The target is a phosphopantetheine-binding protein from Streptomyces, or possibly one domain of it.

Target sequence: LPEPEFLGDAYRAPRNLHEEMLAGLFAEVLEVDQVGIDDGFFALGGHSLLATRLTSRIRSVLGVEVPIRAVFENPTVAGLTPWLT

Starting minibinder sequence: NEITLEEMKTVLKIIVAEFGPEEIIDFESMTPEDILRWYERNREKYPMPEADIARFRELVAAQ

This is the structural model for those sequences.
């Protein structure tokens, strides 16, 4: 197959510590092995209840208050990382 | 999406607390149909992913 991953999952690895930590929390909450920074929380099987768990984990692990609206509007690691700075 | 009706109420309480903290809404006194009707009238103030709204409609319809 000349392009074996063309239609598959396009993984973009975390580029810094904040993205690594947030990707880890996504993976924990979603119960998946790995989360690329452009992978949508809801596309990976997340839903609003899990989003509340994500915001709770971000607060407890990272000390940051992220409103659930931020998760709804920016549902990727890349989209949410600005909230951590 | 496997959110139950009770879990949806929990989500709605959290959403109301964040987006309308001045509102007092007793979801436990309302039927699922009444809650959905209320949500549909107020969804501009209380955003939620479309898939979760669709799930809520399914849950009410199965009543």
């Amino acid at each position: 197959l000349p392009e074996p991953e063309f239609l598959g999952d396009a993984y973009r690895a975390p580029r810094n510590l904040h993205e690594e930590m947030l990707a880890g929390l996504f993976a924990e909450v979603l119960e998946v092995d790995q989360v690329g920074i452009d992978d949508g929380f809801f596309a990976l099987g997340g839903h609003s209840l899990l989003a509340t768990r994500l915001t709770s984990r971000i607060r407890s692990v990272l000390g940051v208050e992220v409103p659930i609206r931020a998760v709804f509007e920016n549902p990727t690691v890349a989209g949410l990382t600005p909230w951590l700075t | 999406n496997e959110i139950t009706l009770e879990e949806m109420k929990t989500v709605l309480k959290i959403i109301v607390a964040e987006f309308g903290p001045e509102e007092i809404i007793d979801f436990e006194s309302m039927t699922p149909e009444d809650i959905l009707r209320w949500y549909e009238r107020n969804r501009e103030k209380y955003p939620m992913p479309e898939a979760d709204i669709a799930r809520f409609r399914e849950l009410v319809a199965a009543q």

All structures and binding outcomes here are predictions from a modeled interface, not measurements.

The first variant is Ile3Ser, at a binder loop residue that rests against target His47. It is predicted to impair binding severely. No reliable pose emerges, which suggests that a small polar side chain cannot replace the nonpolar cover at this spot.

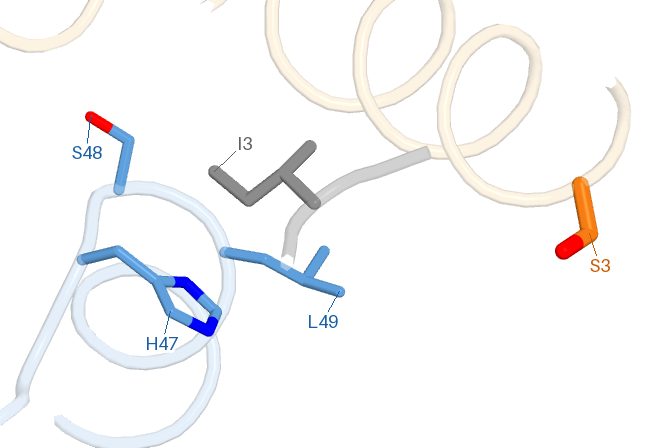
Ile3Ser laid onto the earlier pose, with the old side chain gray, the new one orange and target His47, Ser48 and Leu49 blue. Dashes in these pictures mark polar contacts in a single prediction; a bond that most other predictions lack is treated as absent in the text.

Asn1Tyr changes the binder's first residue, which only grazes target His47. This variant is inferior by the score. Tyr1 packs against His47, but binder Ile3 loses that contact and binder Phe19 loses target Ile68, so the ring may displace useful packing.

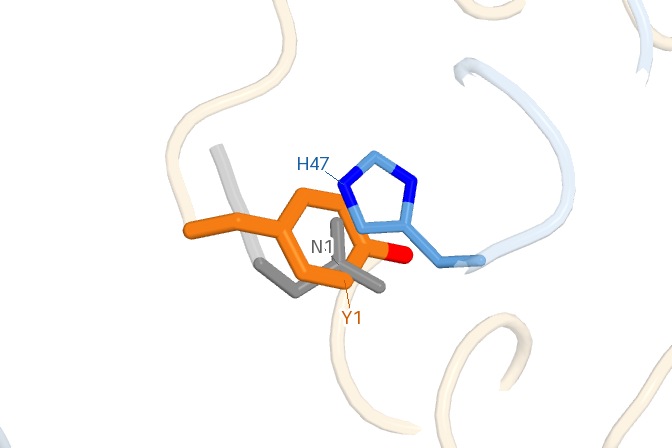
Asn1Tyr beside target His47, with the old binder laid onto the new pose.

Ile3Met replaces the branched side chain on target His47 with a longer, flexible one. It is predicted to improve binding and becomes the running best. Met3 reaches both His47 and Leu49 of the target, and binder Asn1 settles against His47. Greater nonpolar reach is the likely benefit.

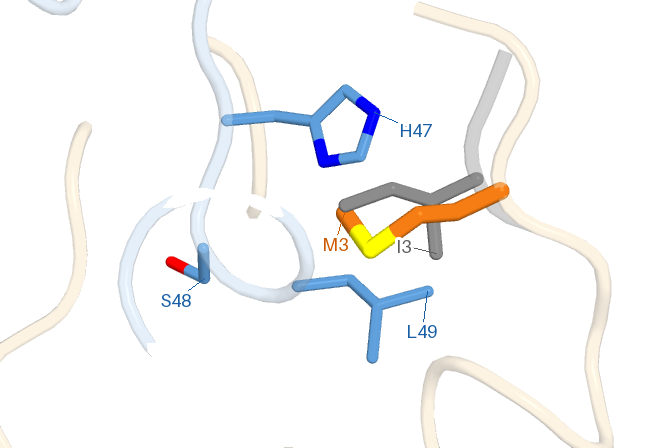
Ile3Met with target His47, Ser48 and Leu49.

Glu7Asp shortens an acid in binder helix 1 that lies against target Leu49. The substitution is predicted to be helpful and is carried forward. Asp7 keeps the contact and binder Thr10 joins it, while binder Asn1 eases off target His47. A shorter side chain may let the helix fit more closely around Leu49.

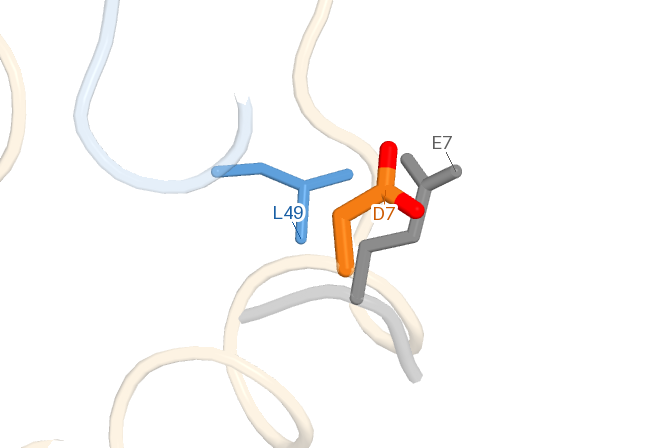
Glu7Asp with target Leu49.

Pro47Asp alters a binder loop residue that lightly brushes target Arg69 and Phe72. The predicted effect is very harmful. Asp47 lies near target Glu73, the pose shifts, binder Met3 and Asp52 lose their packing on target His47, and binder Thr10 leaves target Leu49. Repulsion between the acids and loss of proline's rigidity could both contribute.

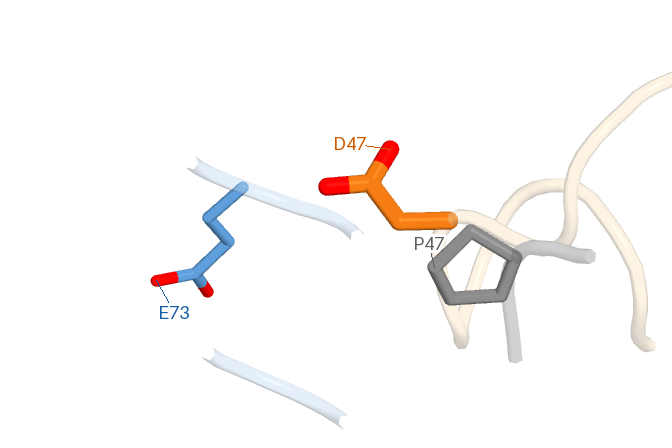
Pro47Asp with target Glu73, the old binder laid onto the new pose.

Ile15Leu/Phe19Glu changes two helix 1 residues, the first touching target Phe72 and the second target Ile68 and Arg69. Superior by the score, the pair becomes the running best. Leu15 contacts both Ile68 and Phe72, and Glu19 forms a salt bridge with Arg69. Binder Ile14 also gains Ile68 and binder Lys45 makes a backbone hydrogen bond to Arg69, though binder Met3 leaves target Leu49. Better nonpolar fit and charge pairing are both plausible, and neither substitution can take sole credit.

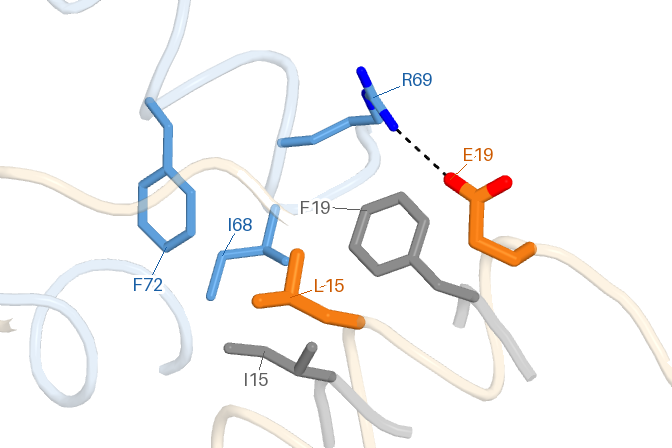
Ile15Leu/Phe19Glu with target Ile68, Arg69 and Phe72.

Val11Asn puts an amide where helix 1 meets target Ser48 and Leu49. It is predicted to impair binding greatly. The model finds no dependable placement, perhaps because burying a polar group here costs hydrogen bonds to water that the target cannot replace.

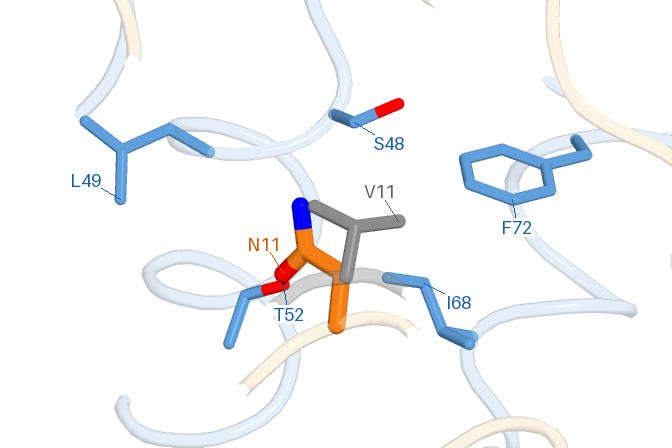
Val11Asn with target Ser48, Leu49, Thr52, Ile68 and Phe72.

Met3Ile/Glu19Phe restores two starting residues, replacing the methionine on target His47 and Ser48 and the glutamate paired with target Arg69. The result is far inferior by the score. Ile3 hardly reaches the target, and Phe19 lies against target Pro67 and Arg69 with no salt bridge. Binder Ile14 and Leu15 lose target Ile68 and Phe72, respectively. Either reversal could be responsible, or both.

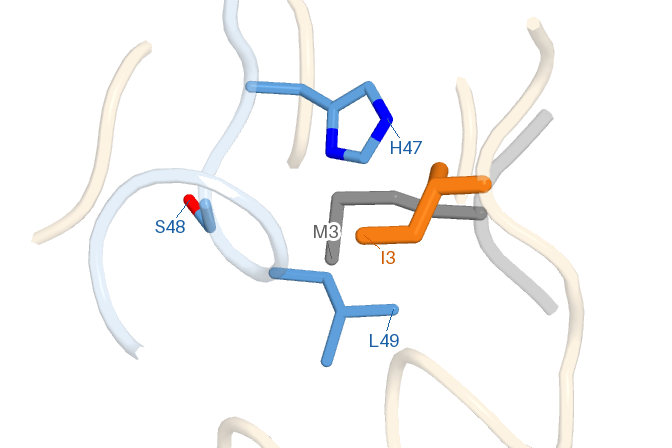
The Met3Ile substitution with target His47, Ser48 and Leu49.

Asn1Tyr returns on the current running best, where Asn1 again just skims target His47. This time it is predicted to be harmless, with no clear gain, and is not kept. Tyr1 takes up His47 while binder Met3 loses target His47 and Ser48, apparently an even trade.

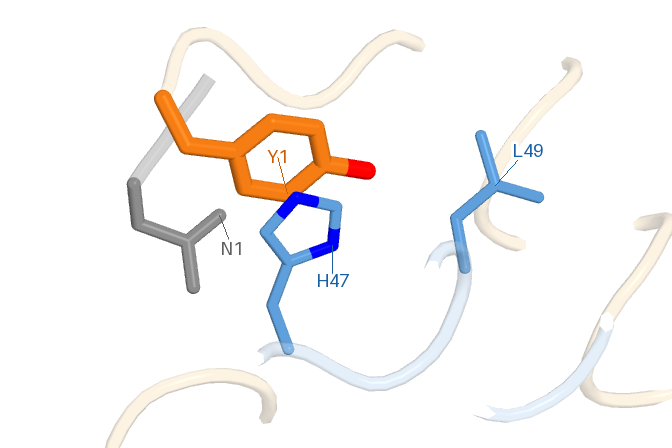
Asn1Tyr with target His47 and Leu49.

Glu18Ile/Pro49Met changes two separate sites. Binder Glu18 touches target Pro67 and Ile68 and hydrogen-bonds to the Ile68 backbone, while binder Pro49 sits against target Phe42 and Phe72. Together the substitutions are predicted to be very harmful. No trustworthy pose results, so the effects of removing the hydrogen-bond acceptor and the proline ring cannot be separated.

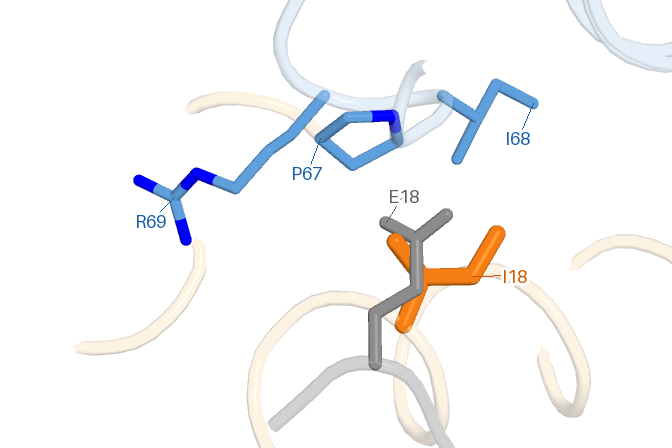
The Glu18Ile substitution laid onto the earlier pose, with target Pro67, Ile68 and Arg69.

Pro47Trp/Pro49Leu replaces two loop prolines, the first now resting on target Arg69 and the second on target Phe42 and Phe72. By the score, the variant is much inferior. Trp47 reaches Phe72, but binder Leu49 retains only Phe42, and binder Ile14 and Leu15 lose target Ile68 and Phe72. A bulkier, less constrained loop may disturb the packing of helix 1.

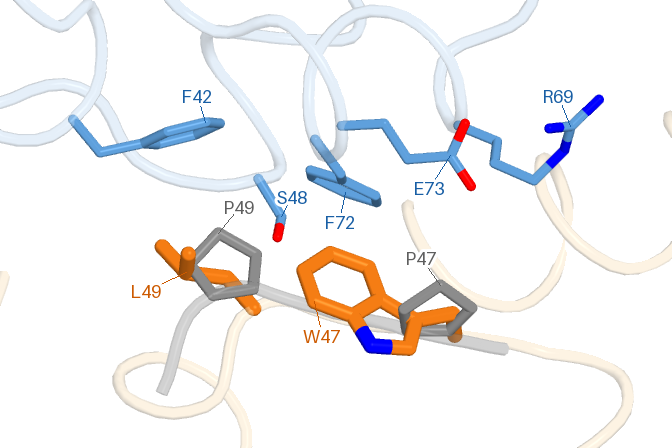
Pro47Trp/Pro49Leu with target Phe42, Ser48, Arg69, Phe72 and Glu73.

Glu18Tyr places an aromatic ring where the glutamate meets target Pro67 and bonds to the backbone of target Ile68. It is predicted to impair binding sharply. Tyr18 keeps only Pro67, and binder Ile14 also loses Ile68. The ring probably cannot present an acceptor where the carboxylate does.

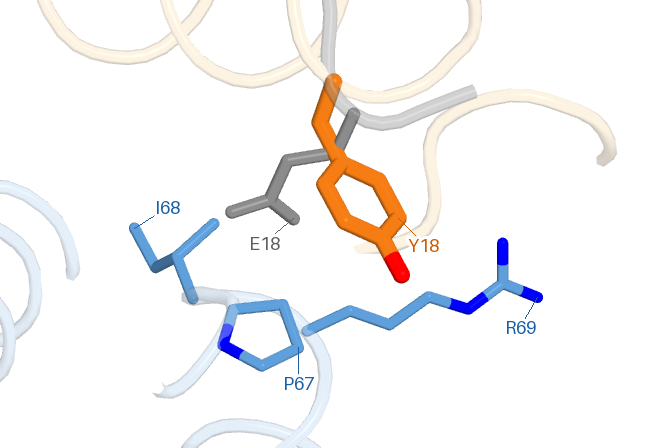
Glu18Tyr with target Pro67, Ile68 and Arg69.

Asp52Ser trims a helix 3 residue that contacts target His47 and Ser48 and hydrogen-bonds to both the backbone and side chain of Ser48. The substitution is predicted to be highly harmful. Ser52 keeps a bond to Ser48 but loses the backbone bond and the packing, suggesting that a short hydroxyl cannot do the work of a forked carboxylate.

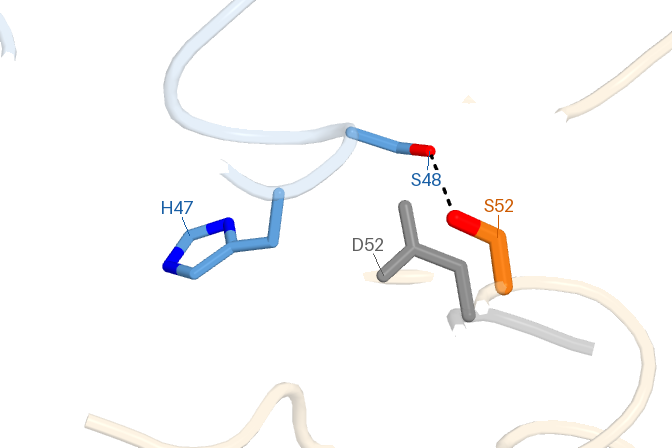
Asp52Ser with target His47 and Ser48.

Glu18Val puts a short, branched residue in place of the glutamate on target Pro67 and Ile68. It is far inferior by the score. Val18 only grazes Pro67, the backbone hydrogen bond is gone, and binder Ile14 loses Ile68. With large and small replacements faring alike, the missing bond is the likely common cause.

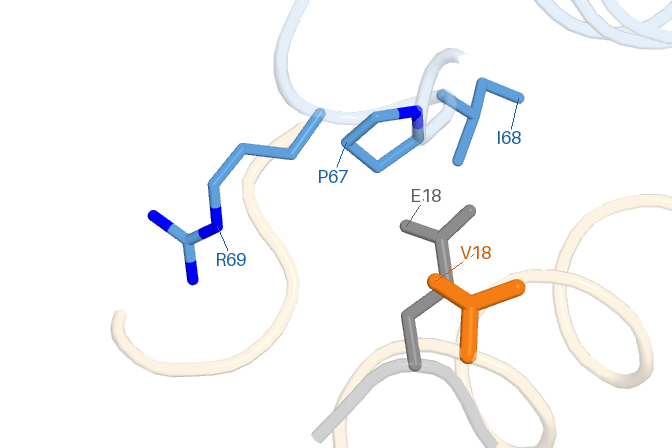
Glu18Val with target Pro67, Ile68 and Arg69.

Asp7Lys/Ile14Phe reverses the charge beside target Leu49 and enlarges the residue on target Thr52 and Ile68. This pair is predicted to impair binding severely. Crowding by the ring or the new charge might be responsible, but there is no reliable pose to tell them apart.

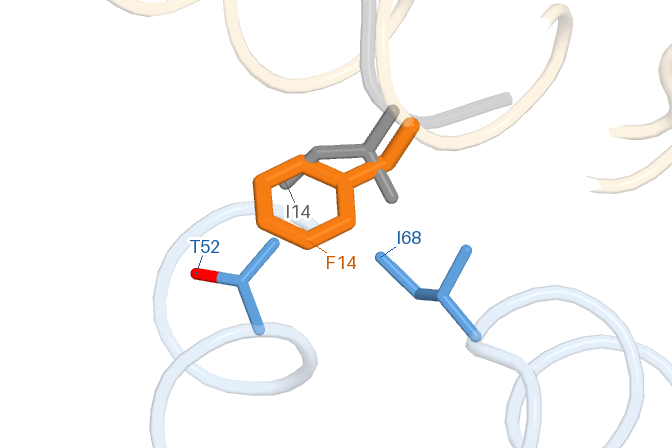
The Ile14Phe substitution with target Thr52 and Ile68.

Ile53Val shortens a helix 3 residue with no consistent target contact. It is predicted to be harmless, and the running best stays unchanged. Val53 likewise makes no lasting contact, which fits the lack of effect.

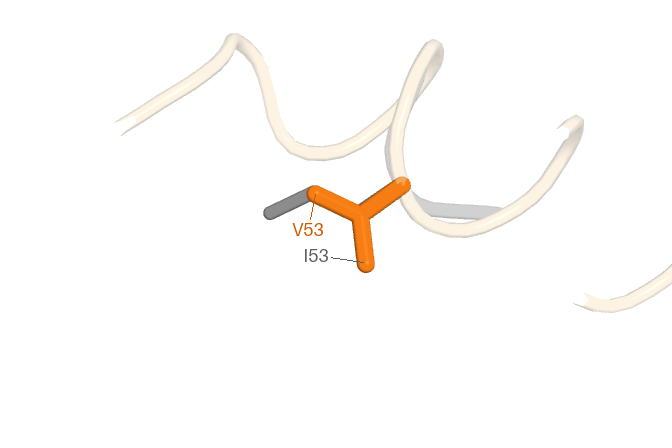
Ile53Val, with no target residue near enough to draw.

Glu18Val/Pro49Lys replaces the glutamate bonded to the target Ile68 backbone and the proline on target Phe42 and Phe72. The combination is predicted to be very harmful and yields no dependable pose. Glu18Val alone already carries a large predicted cost, so the lysine's share is unclear here.

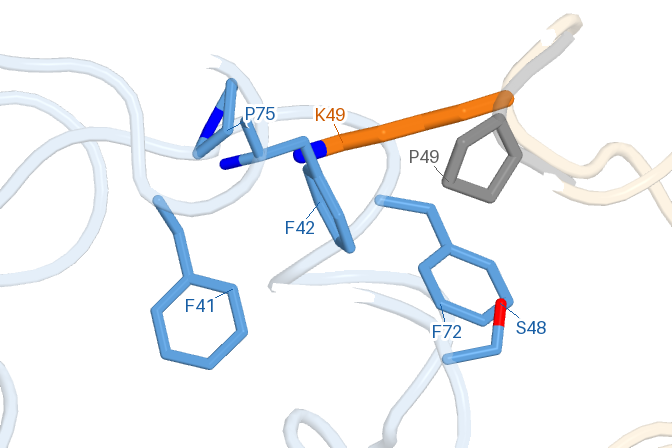
The Pro49Lys substitution laid onto the earlier pose, with target Phe41, Phe42, Ser48, Phe72 and Pro75.

Gly20Ser adds a side chain in the loop after helix 1, where the glycine has no stable contact with the target. The variant is predicted to improve binding and becomes the running best. Ser20 gains no steady partner on the target, so contacts do not explain the result, although serine might restrain the loop.

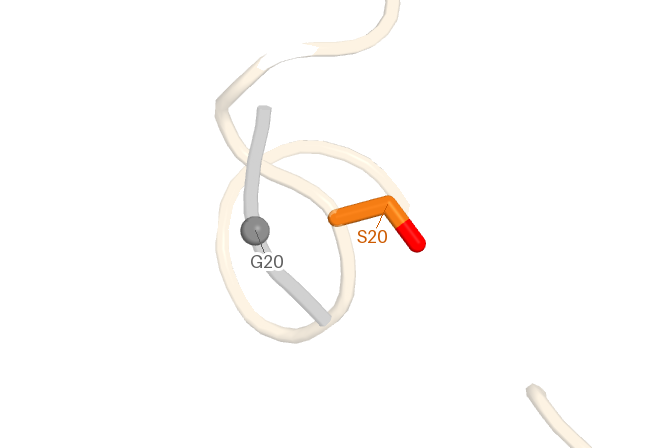
Gly20Ser, with no target residue near enough to draw.

Pro49Lys alone puts a charged side chain where the proline meets target Phe42 and Phe72. It is far inferior by the score. Lys49 still touches both rings, so lost contacts are not the explanation. A charge on an aromatic patch or a looser loop may be.

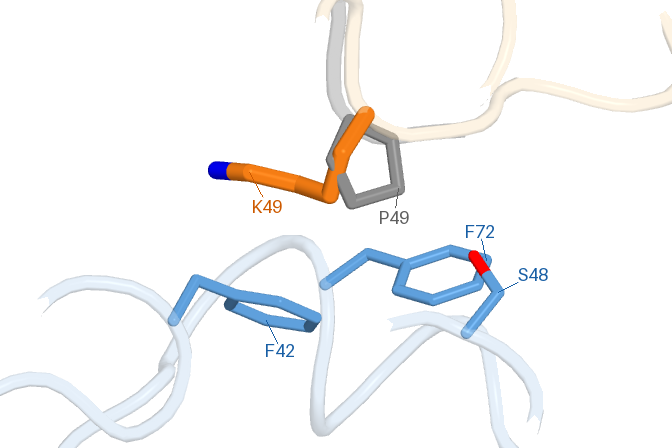
Pro49Lys with target Phe42, Ser48 and Phe72.

The best design overall carries Ile3Met/Glu7Asp/Ile15Leu/Phe19Glu/Gly20Ser. It is far superior to the start by the score, and its interface is predicted with confidence.

Final sequence: NEMTLEDMKTVLKILVAEESPEEIIDFESMTPEDILRWYERNREKYPMPEADIARFRELVAAQ

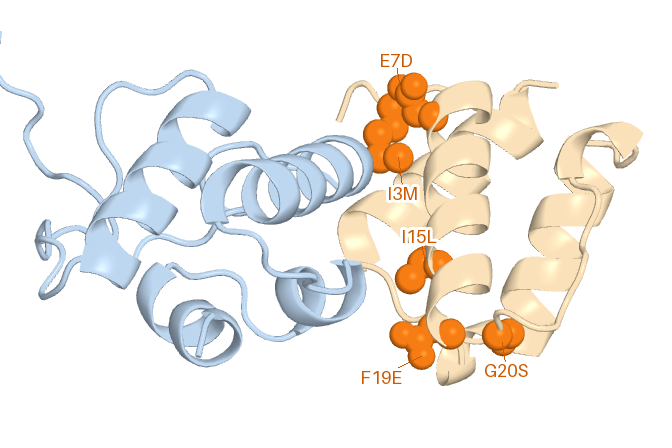
The final complex, with the target pale blue, the binder pale orange and side chains that differ from the start as orange spheres.

The predictions favor a nonpolar center flanked by well-placed acids. Binder Val11, Ile14 and Leu15 supply aliphatic packing over target Leu49, Thr52, Ile68 and Phe72, with binder Asp7 and Thr10 beside Leu49 and the binder's flexible Met3 on target His47 and Ser48. The binder's Pro47, Met48 and Pro49 loop covers target Arg69, Phe72 and Phe42. Carboxylates at binder Glu18 and Asp52 accept hydrogen bonds from the target backbone at Ile68 and Ser48, and binder Glu19 pairs with target Arg69, though its benefit is never isolated.

The predictions disfavor replacing binder Glu18, Asp52, Pro47 or Pro49, placing small polar residues at binder positions 3 or 11, and bringing an acid near target Glu73 or a lysine onto the target's phenylalanines. A tyrosine at binder position 1 offers no predicted gain and seems only to compete for target His47.